Binding a bacterial signalling protein on a mostly polar, highly charged surface poses a mixed chemical problem. The site considered here lies on the polar-differentiation response regulator DivK from Betaproteobacteria. It offers a few greasy side chains for a binder to cover, but these sit among arginines and acidic residues. A binder must therefore bury some hydrophobic surface while giving the neighbouring charges suitable partners. The binder was a nanobody, a single antibody domain that contacts its target mainly through three loops, CDR1, CDR2 and CDR3. Both chains are numbered sequentially from their first residue, not by an antibody scheme.

Target sequence: MGRRLLLVEDDERSRRLLVDVLGYYGFEVVSVGSGEEAIEVARRSLPDAALLDIQLPGISGFEVLAALRSMQGTDRLPILAVTASVMHEERARILEAGFDAYVPKPVNIRELTELLQRLLPESGPHDRG

Starting nanobody sequence: EVKLVESGGGLVQPGGSLRLSCAASGSISSLVEVGWYRQTPGKQRDLVADITKRGRINYGDSVKGRFTISRDNTKNTVYLQMNSLKPEDTAVYYCYGFSPDFHDYWGQGTQVTVSS

Modelled complex:
């Protein structure tokens, strides 16, 4: 059983690359290009984790976070931010808003997959939580 | 930067209990996970327990059911309640934290000795 990851990234090329690479690492990726679409997808079926670009056209990653946290069953849902900012204040703001971690751009796949592994329960047919 | 300082180790008889505390400088809420590892001489550090910001807990197989990890964000402290202690629990216990910047933080360790 694969772990379902909701990916929210407005740049189509970046989104397609991340879907392919994360799929290689065993994730079932549902990807969307906007925050509004992300909320719709999550409302229909909650993912096991979400990766949100902070800067999105329309509603921001912070607004998507707030919407996801308002849904039933999301108390333990890991939600990670993707950010271009290296500034300490922005990273602190991301964590204070309720993101569980952040990944700077350009996305380092080893770092992202390690964060996901630490934040998600063990997967596979022999998982023990 | 985060500094971790353990306390509560000591000598205890088999079947006894100890409570370890780990005080952090800086907010433990900024860490992806915090927890405890232990090491006996000549062996690698083994996971005892960890806990994420959202409350996801993992225990090492040998301590499951006997040890309980908890965190108090207000006091910026992580606890390990160790019950039904056995001689094989004898080790140096290290507080551990992992940051979103991929920094590992380790305390200096506190000795726990279980001996009759």
């Amino acid at each position: 059983m694969g772990r379902r990851l909701l990916l929210v990234e407005d740049d189509e090329r970046s989104r397609r690359l991340l879907v392919d690479v994360l799929g290689y690492y065993g994730f079932e990726v549902v990807s969307v290009g906007s925050g509004e679409e992300a909320i719709e997808v999550a409302r229909r079926s909650l993912p096991d984790a979400a990766l949100l670009d902070i800067q999105l056209p329309g509603i921001s990653g912070f607004e998507v976070l707030a919407a996801l946290r308002s849904m039933q069953g999301t108390d333990r849902l890991p939600i990670l931010a993707v950010t271009a900012s290296v500034m300490h204040e922005e990273r602190a703001r991301i964590l204070e808003a309720g993101f569980d971690a952040y990944v700077p751009k350009p996305v380092n796949i080893r770092e992202l997959t390690e964060l996901l592994q630490r934040l998600l329960p063990e997967s596979g047919p022999h998982d023990r939580g | 930067e985060v500094k971790l300082v353990e306390s509560g180790g000591g000598l205890v008889q088999p079947g006894g209990s100890l409570r370890l505390s780990c005080a952090a400088s800086g907010s433990i809420s900024s860490l992806v996970e915090v927890g405890w590892y232990r090491q006996t001489p000549g062996k690698q550090r083994d996971l005892v327990a960890d806990i994420t910001k959202r409350g996801r807990i993992n225990y090492g197989d040998s301590v499951k059911g006997r040890f309980t990890i908890s965190r108090d964000n207000t006091k910026n402290t992580v606890y390990l309640q160790m019950n039904s202690l056995k001689p094989e629990d004898t080790a140096v216990y290290y507080c551990y934290g992992f940051s979103p910047d991929f920094h590992d933080y380790w305390g200096q360790g506190t000795q726990v000795t279980v001996s009759s």

The structures and the changes in binding described below were all computed by a model that judges predicted interfaces; none was measured.

On the target, Leu95, Tyr102, Leu115 and Leu119 provide the greasy surface. Arg69, Arg91 and Arg118 bring positive charge, and Asp100, Glu111 and Glu114 bring negative charge. In the starting model, CDR1 of the nanobody faced Leu119 and Arg118, CDR2 reached the loops around Arg76 and Asp100, and CDR3 lay across Leu95, Tyr102 and Leu115. Each design below was compared with the parent sequence, meaning the best sequence found up to that point.

### Phe98→Gly

This design carried a single substitution in CDR3, Phe98→Gly. It seems that the variant would bind the target far less strongly than the parent sequence, which was therefore kept. In the parent, the aromatic ring of Phe98 lay against the target's Arg118. Glycine has no side chain to replace it, and the model no longer settled on a reliable placement for the residue. The loss of that large contact surface is the likely reason for the drop.

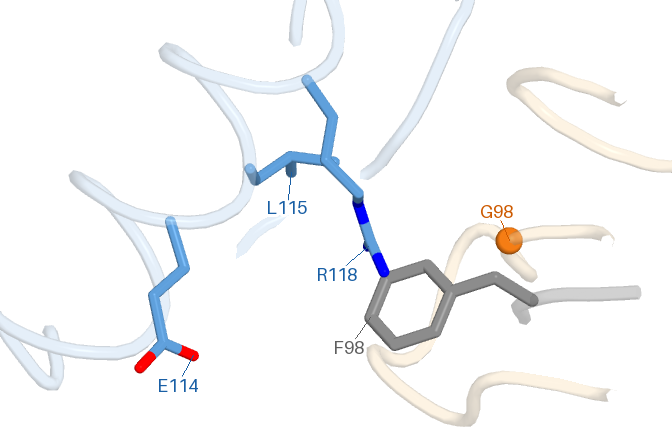
Close-up of Phe98→Gly, with the old side chain in gray, the new residue in orange and the target's Glu114, Leu115 and Arg118 in blue. Each close-up shows one of several predicted models, with close polar atoms joined by dashes; the text counts only contacts that most of the models share.

### Glu33→Asp with Val34→Ile

Two neighbouring CDR1 residues changed together, Glu33→Asp and Val34→Ile. My guess is that the pair leaves binding essentially unchanged, since the model ranked it level with the parent sequence, and neither substitution was carried forward. Glu33 had paired its negative charge with the target's Arg118. The shorter Asp33 kept that salt bridge and was modelled with a second, to the target's Arg128. Residue 34 made no steady contact with the target before or after. Preserving the charge at position 33 may explain why so little changed.

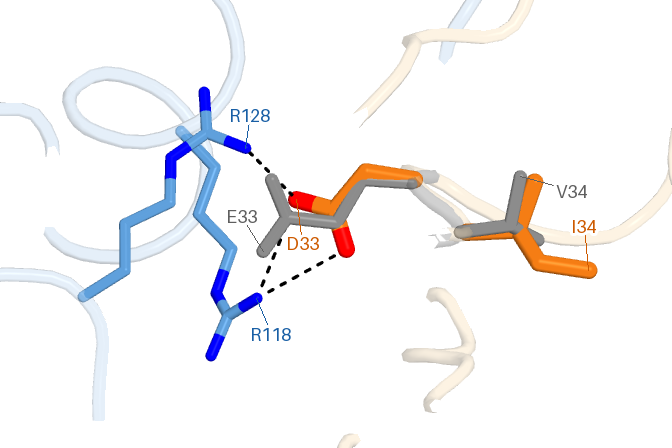
Close-up of Glu33→Asp and Val34→Ile beside the target's Arg118 and Arg128.

### Pro100→Asp with Asp101→Ala

Here two adjacent CDR3 residues were replaced, Pro100→Asp and Asp101→Ala. For this variant, predicted target affinity relative to the parent sequence was lower, and the parent stayed in place. Pro100 had rested on the target's Leu95 and Tyr102, while Asp101 formed a salt bridge with Arg91 and a hydrogen bond with Tyr102. Neither new residue was placed reliably. The design moved a negative charge into a greasy contact and removed one from beside an arginine, so either change could plausibly have contributed; the pair does not separate them.

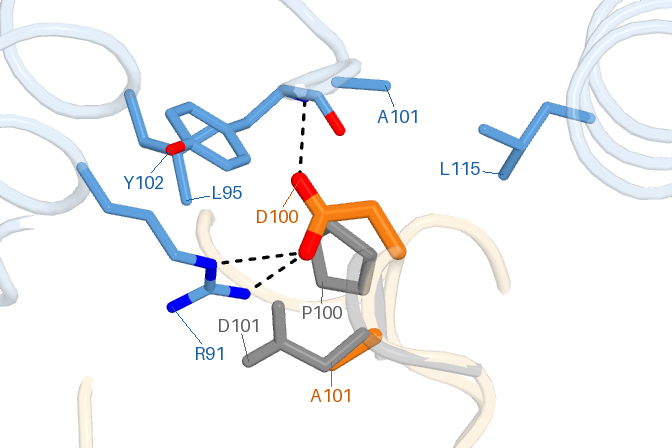
Close-up of Pro100→Asp and Asp101→Ala, with the target's Arg91, Leu95, Ala101, Tyr102 and Leu115.

### Gly55→Asp with Phe98→Asp

This design joined a CDR2 substitution, Gly55→Asp, to one in CDR3, Phe98→Asp. Against the parent sequence, the pair was predicted to leave the nanobody a poorer binder, and it was not adopted. Asp98 did gain a salt bridge with the target's Arg118 and touched Leu115. However, the whole binding pose shifted. Glu33 of the nanobody lost its own salt bridge with Arg118, Lys53 lost its hydrogen bonds to the target backbone at Leu95 and Phe99, and the backbone hydrogen bond from position 55 to Arg76 dwindled to slight contact. One new ion pair apparently did not repay these losses, though the share of each substitution is unknown.

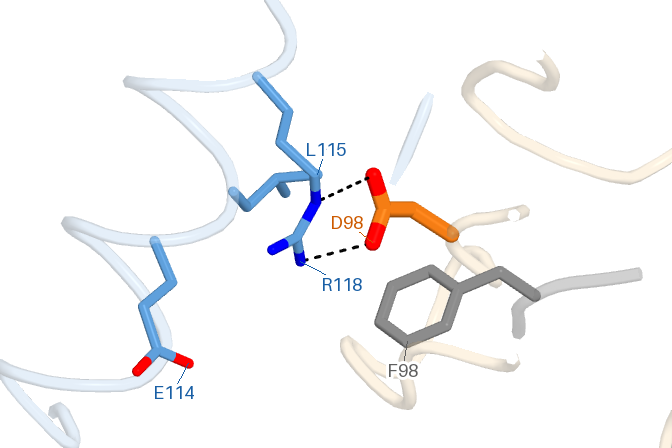
Close-up of Phe98→Asp near the target's Glu114, Leu115 and Arg118.

### Glu33→Asp

Glu33→Asp was now tested alone. Binding affinity following the substitution turned out higher in the model, so Asp33 became part of the parent sequence. The salt bridge with the target's Arg118 survived the shortening of the side chain, and the neighbouring Val32 gained contact with the same arginine. Against this, Lys53 lost its hydrogen bonds to the backbone of Leu95 and Phe99. The contacts therefore do not fully account for the gain. Compared with the earlier pair, the result suggests that Ile34 offset the benefit of Asp33, although residue 34 showed no steady contact that would explain how.

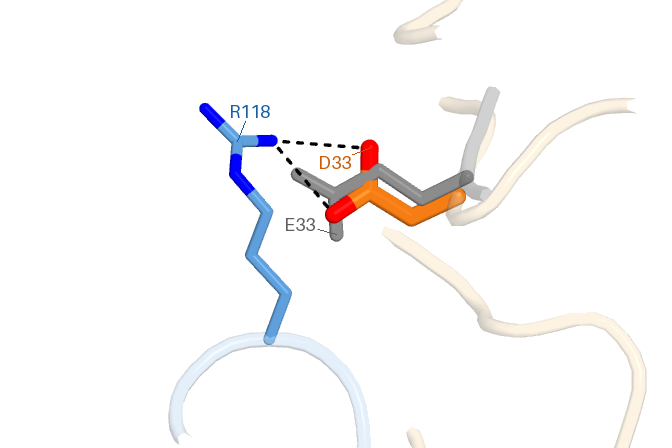
Close-up of Glu33→Asp beside the target's Arg118.

### Lys53→Glu with Phe98→Glu

Both substitutions in this design introduced glutamate: Lys53→Glu in CDR2 and Phe98→Glu in CDR3. It was this variant whose predicted binding was assessed next, and that binding was much weaker than that of the parent sequence, which remained unchanged. Lys53 had by then only light contact with the target's Leu95, Phe99 and Asp100, whereas Phe98 still covered Arg118. Neither glutamate found a reliable position. Negative charge near Asp100 and the loss of the aromatic ring are both plausible causes, but they cannot be told apart here.

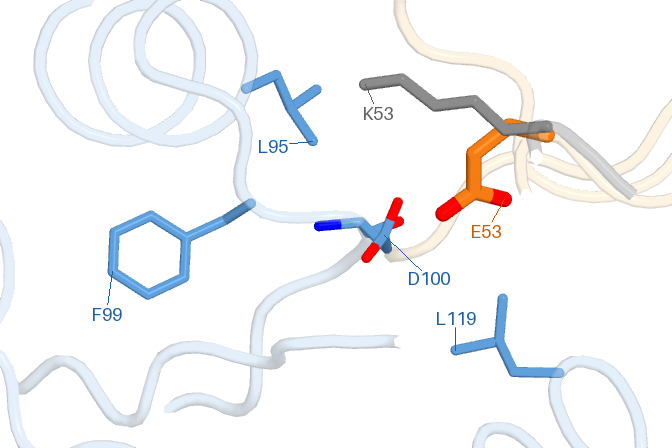
Close-up of Lys53→Glu, with the variant laid onto the earlier design's pose, near the target's Leu95, Phe99, Asp100 and Leu119.

### Phe98→Trp with Asp101→Glu

This CDR3 design kept the general character of both residues, with one aromatic replacing another in Phe98→Trp and one acid replacing another in Asp101→Glu. It seems that the variant would bind the target far less strongly than the parent sequence, and both substitutions were dropped. Phe98 had packed against the target's Arg118; Asp101 had paired with Arg91 and bonded to Tyr102. The model gave neither replacement a dependable pose. Since both side chains are larger than the originals, limited space is a reasonable inference, without showing which one was at fault.

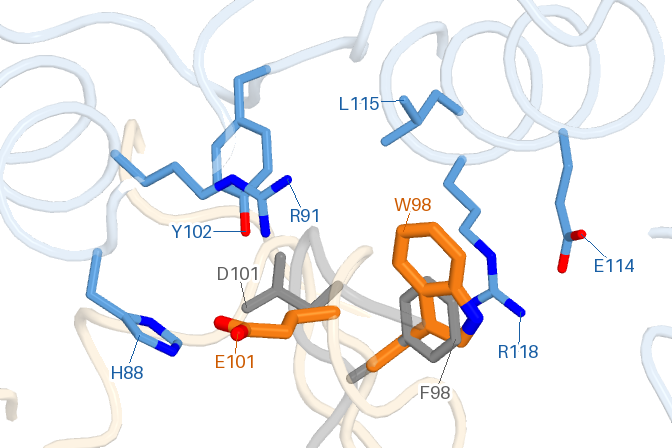
Close-up of Phe98→Trp and Asp101→Glu, with the target's His88, Arg91, Tyr102, Glu114, Leu115 and Arg118.

### Arg54→Gln

A single CDR2 substitution followed, Arg54→Gln. My guess is that it weakens binding severely, as the model predicted a large loss, and arginine was retained. Arg54 had formed a salt bridge with the target's Asp100, a side-chain hydrogen bond to the backbone of Gly98, and contacts with Arg76 and Asp100. It did all this despite lying near the like-charged Arg69. Gln54 was not placed reliably. Glutamine is polar but uncharged, so it cannot replace the ion pair with Asp100, which probably accounts for much of the loss.

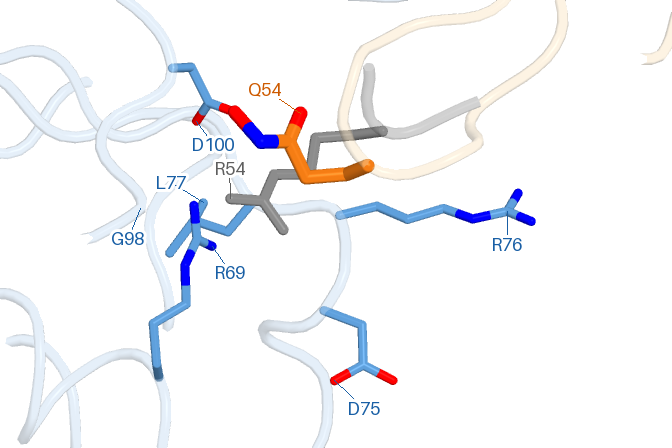
Close-up of Arg54→Gln among the target's Arg69, Asp75, Arg76, Leu77, Gly98 and Asp100.

### Asp33→Val with His103→Val

This design placed valine at two positions, Asp33→Val in CDR1 and His103→Val in CDR3. For the variant, predicted target affinity relative to the parent sequence was much lower, so neither valine was kept. Val33 still touched the target's Arg118 but could not form the salt bridge made by Asp33. The pose shifted, and although the nanobody's Asp104 formed a new salt bridge with Arg118, Arg54 lost its links to Gly98 and Asp100. Removing the charge at position 33 is a likely contributor. His103 had no steady contact, so any part it played remains unexplained.

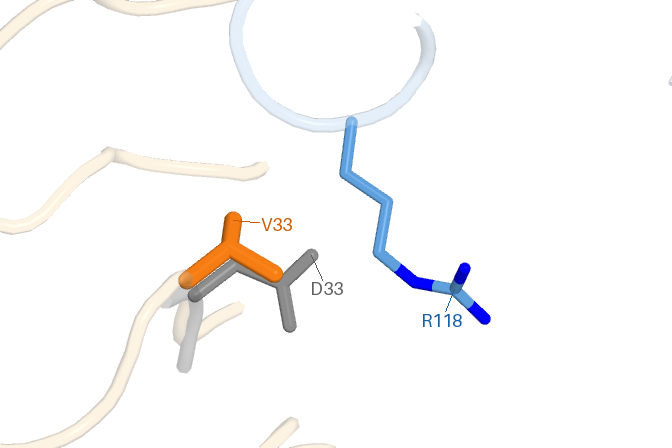
Close-up of Asp33→Val beside the target's Arg118.

### Arg54→Lys with Asp101→Thr

The next design combined Arg54→Lys in CDR2 with Asp101→Thr in CDR3. Against the parent sequence, the pair was predicted to leave the nanobody a far poorer binder, and the parent was retained. Lys54 preserved the positive charge that had faced the target's Asp100, while Thr101 gave up the negative charge that had faced Arg91. The model placed neither residue reliably. Losing the ion pair with Arg91 offers one plausible reason; whether lysine could serve at position 54 by itself was left open.

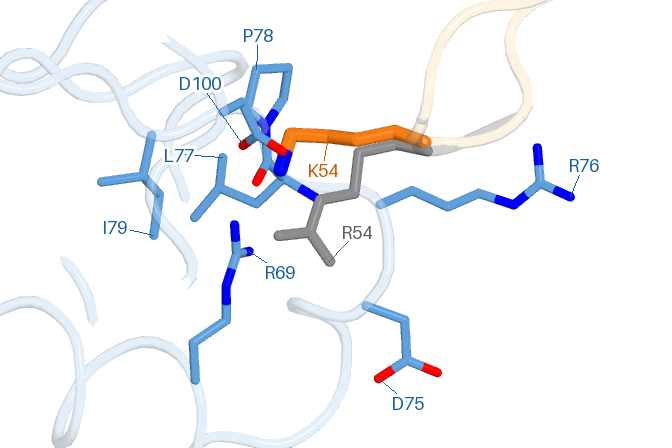
Close-up of Arg54→Lys, with the variant laid onto the earlier design's pose, near the target's Arg69, Asp75, Arg76, Leu77, Pro78, Ile79 and Asp100.

### Arg54→Ala with Phe102→Tyr

Here Arg54→Ala in CDR2 accompanied Phe102→Tyr in CDR3. Binding affinity following the two substitutions turned out much lower in the model, and neither was adopted. Alanine is too small and uncharged to reproduce Arg54's contacts with the target's Asp100, Gly98 and Arg76. Phe102 had lain against Leu115 and the nearby Glu111 and Glu114; tyrosine keeps the ring but adds a polar hydroxyl group. Neither residue had a dependable pose. The loss of arginine is the simpler explanation, but tyrosine was not cleared of blame.

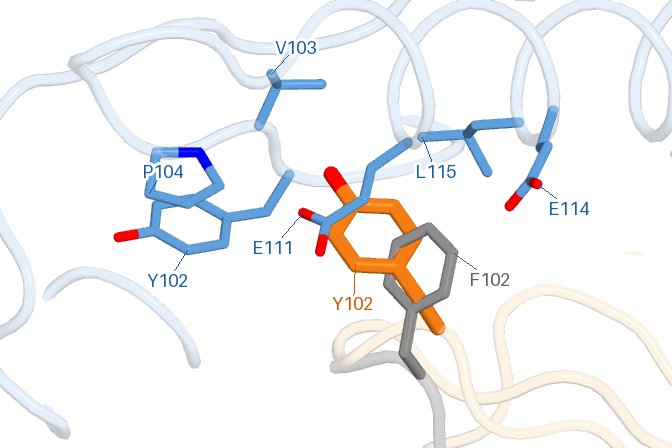
Close-up of Phe102→Tyr near the target's Tyr102, Val103, Pro104, Glu111, Glu114 and Leu115.

### Asn58→Lys with Asp104→Glu

This design paired Asn58→Lys in CDR2 with Asp104→Glu in CDR3. It was this variant whose predicted binding was assessed, and that binding was stronger than that of the parent sequence; both substitutions were carried forward. Asn58 had made no steady contact. Lys58 reached the target, with a side-chain hydrogen bond to the backbone of Gln117 and contact with Glu122, an acidic residue that should suit its positive charge. Residue 104 made no steady contact in either form. The new lysine contacts are thus the likelier source of the gain, although the substitutions were not tested separately.

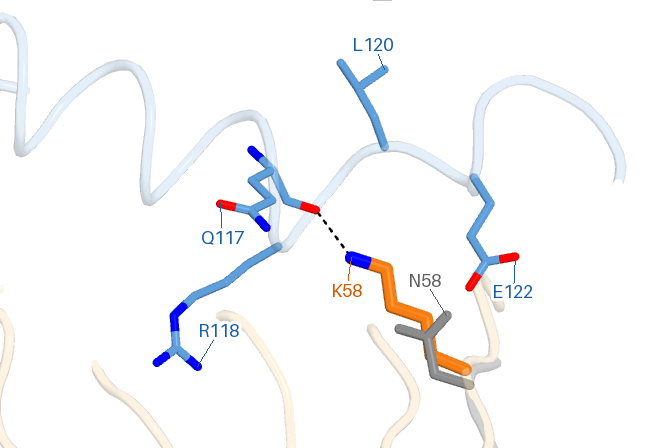
Close-up of Asn58→Lys with the target's Gln117, Arg118, Leu120 and Glu122.

### Asp33→Glu with Val34→Met

Two CDR1 substitutions came next, Asp33→Glu, which restored the original residue, and Val34→Met. It seems that the variant would bind the target less strongly than the parent sequence, so Asp33 and Val34 stayed. Glu33 kept the salt bridge with the target's Arg118 and also lay against it, but Val32 lost its contact with that arginine. Residue 34 again made no steady contact. The result agrees with the earlier preference for the shorter acid, though Met34 may have contributed to the loss.

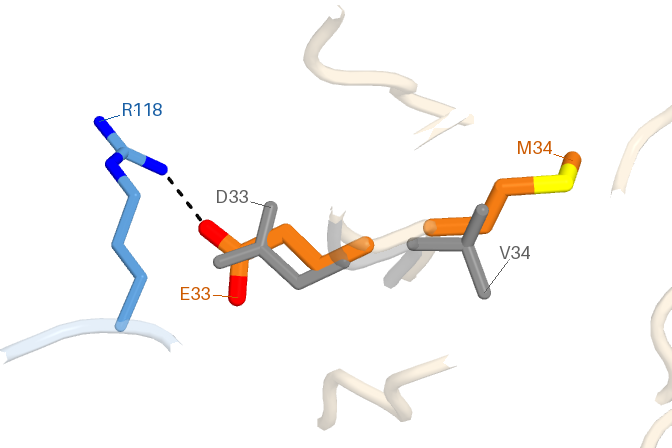
Close-up of Asp33→Glu and Val34→Met beside the target's Arg118.

### Arg56→Thr with Pro100→Leu

This design changed CDR2 through Arg56→Thr and CDR3 through Pro100→Leu. My guess is that the pair weakens binding, since the model ranked it below the parent sequence, which was kept. Arg56 had hydrogen-bonded through its side chain to the backbone of the target's Arg118 and covered Leu120 and Pro121; the smaller Thr56 retained only the contact with Pro121. Leu100 touched the same target residues as proline had: Leu95, Ala101 and Tyr102. The reduced reach of Thr56 may explain the loss, as new contacts from Asp33, Lys58 and Lys64 did not make up for it, but a cost from Leu100 cannot be excluded.

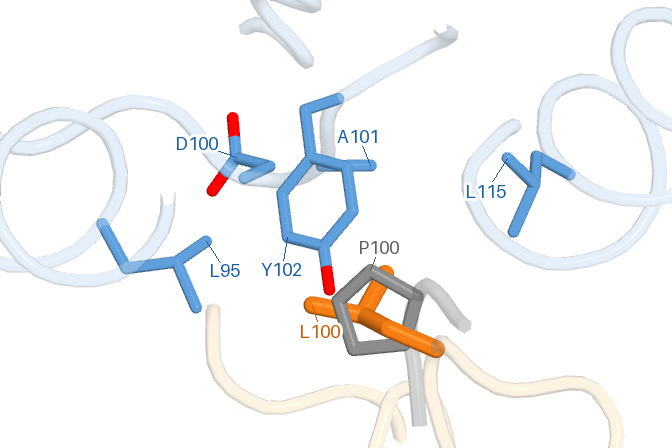
Close-up of Pro100→Leu with the target's Leu95, Asp100, Ala101, Tyr102 and Leu115.

### Ser29→Arg with Pro100→Val

Ser29→Arg in CDR1 was combined with Pro100→Val in CDR3. For this variant, predicted target affinity relative to the parent sequence was higher, and both substitutions were adopted. Ser29 had made no steady contact, whereas Arg29 lay against the target's Glu96, where opposite charges should be favourable. Val100 kept the contacts of proline with Leu95, Ala101 and Tyr102. The added contact from Arg29 is a plausible source of the gain, but the benefit of valine, if any, was not isolated.

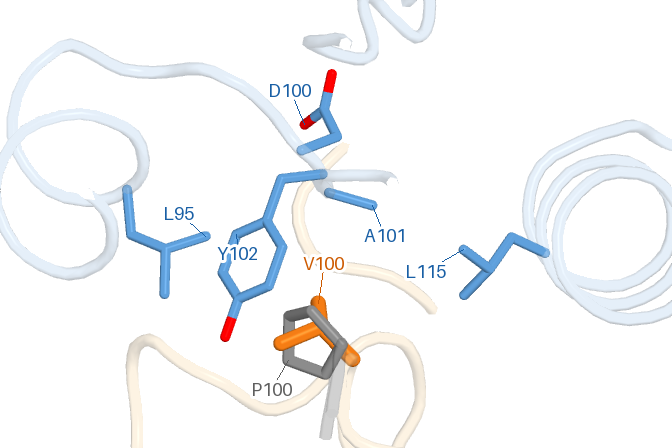
Close-up of Pro100→Val with the target's Leu95, Asp100, Ala101, Tyr102 and Leu115.

### The overall best sequence

The last design adopted was also the best overall, and was predicted to bind far more strongly than the starting nanobody. It combined Ser29→Arg, Glu33→Asp, Asn58→Lys, Pro100→Val and Asp104→Glu.

Best nanobody sequence: EVKLVESGGGLVQPGGSLRLSCAASGSIRSLVDVGWYRQTPGKQRDLVADITKRGRIKYGDSVKGRFTISRDNTKNTVYLQMNSLKPEDTAVYYCYGFSVDFHEYWGQGTQVTVSS

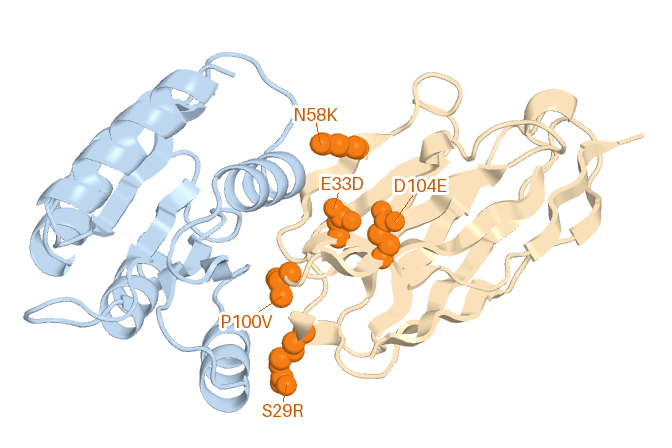
The whole complex, with the target in pale blue, the nanobody in pale orange and the side chains that differ from the start shown as orange spheres.

### What this target asks of a binder

The predictions favored a binder that meets the target's charges with opposite ones and covers its greasy patches between them. Position 54 gave the clearest demand for positive charge: arginine joined Asp100 and Gly98, and glutamine alone was very costly. Lysine and alanine also failed there, but each came with a second substitution. Position 33 favored a short acid facing Arg118. Aspartate surpassed glutamate when tested alone, and valine, in a pair, accompanied a large loss.

In CDR3, phenylalanine at position 98 was the best residue tried against Arg118. Glycine alone was very damaging, and aspartate, glutamate and tryptophan appeared only in losing pairs. Asp101, facing Arg91 and Tyr102, is also best kept, although every replacement there was paired. Position 100 suited a compact, greasy residue: valine appeared in a winning pair, leucine and aspartate in losing ones. Phe102 covered Leu115, and its only replacement, tyrosine, was never tested alone.

At the edges, long basic side chains looked useful: Arg29 near Glu96, Lys58 near Gln117 and Glu122, and Arg56 over Leu120 and Pro121. The evidence for all three comes from pairs. What the predictions advise against most clearly is removing the charge of Arg54 or the ring of Phe98. More tentatively, they also advise against altering Val34, which seemed to bring no benefit even though it never touched the target.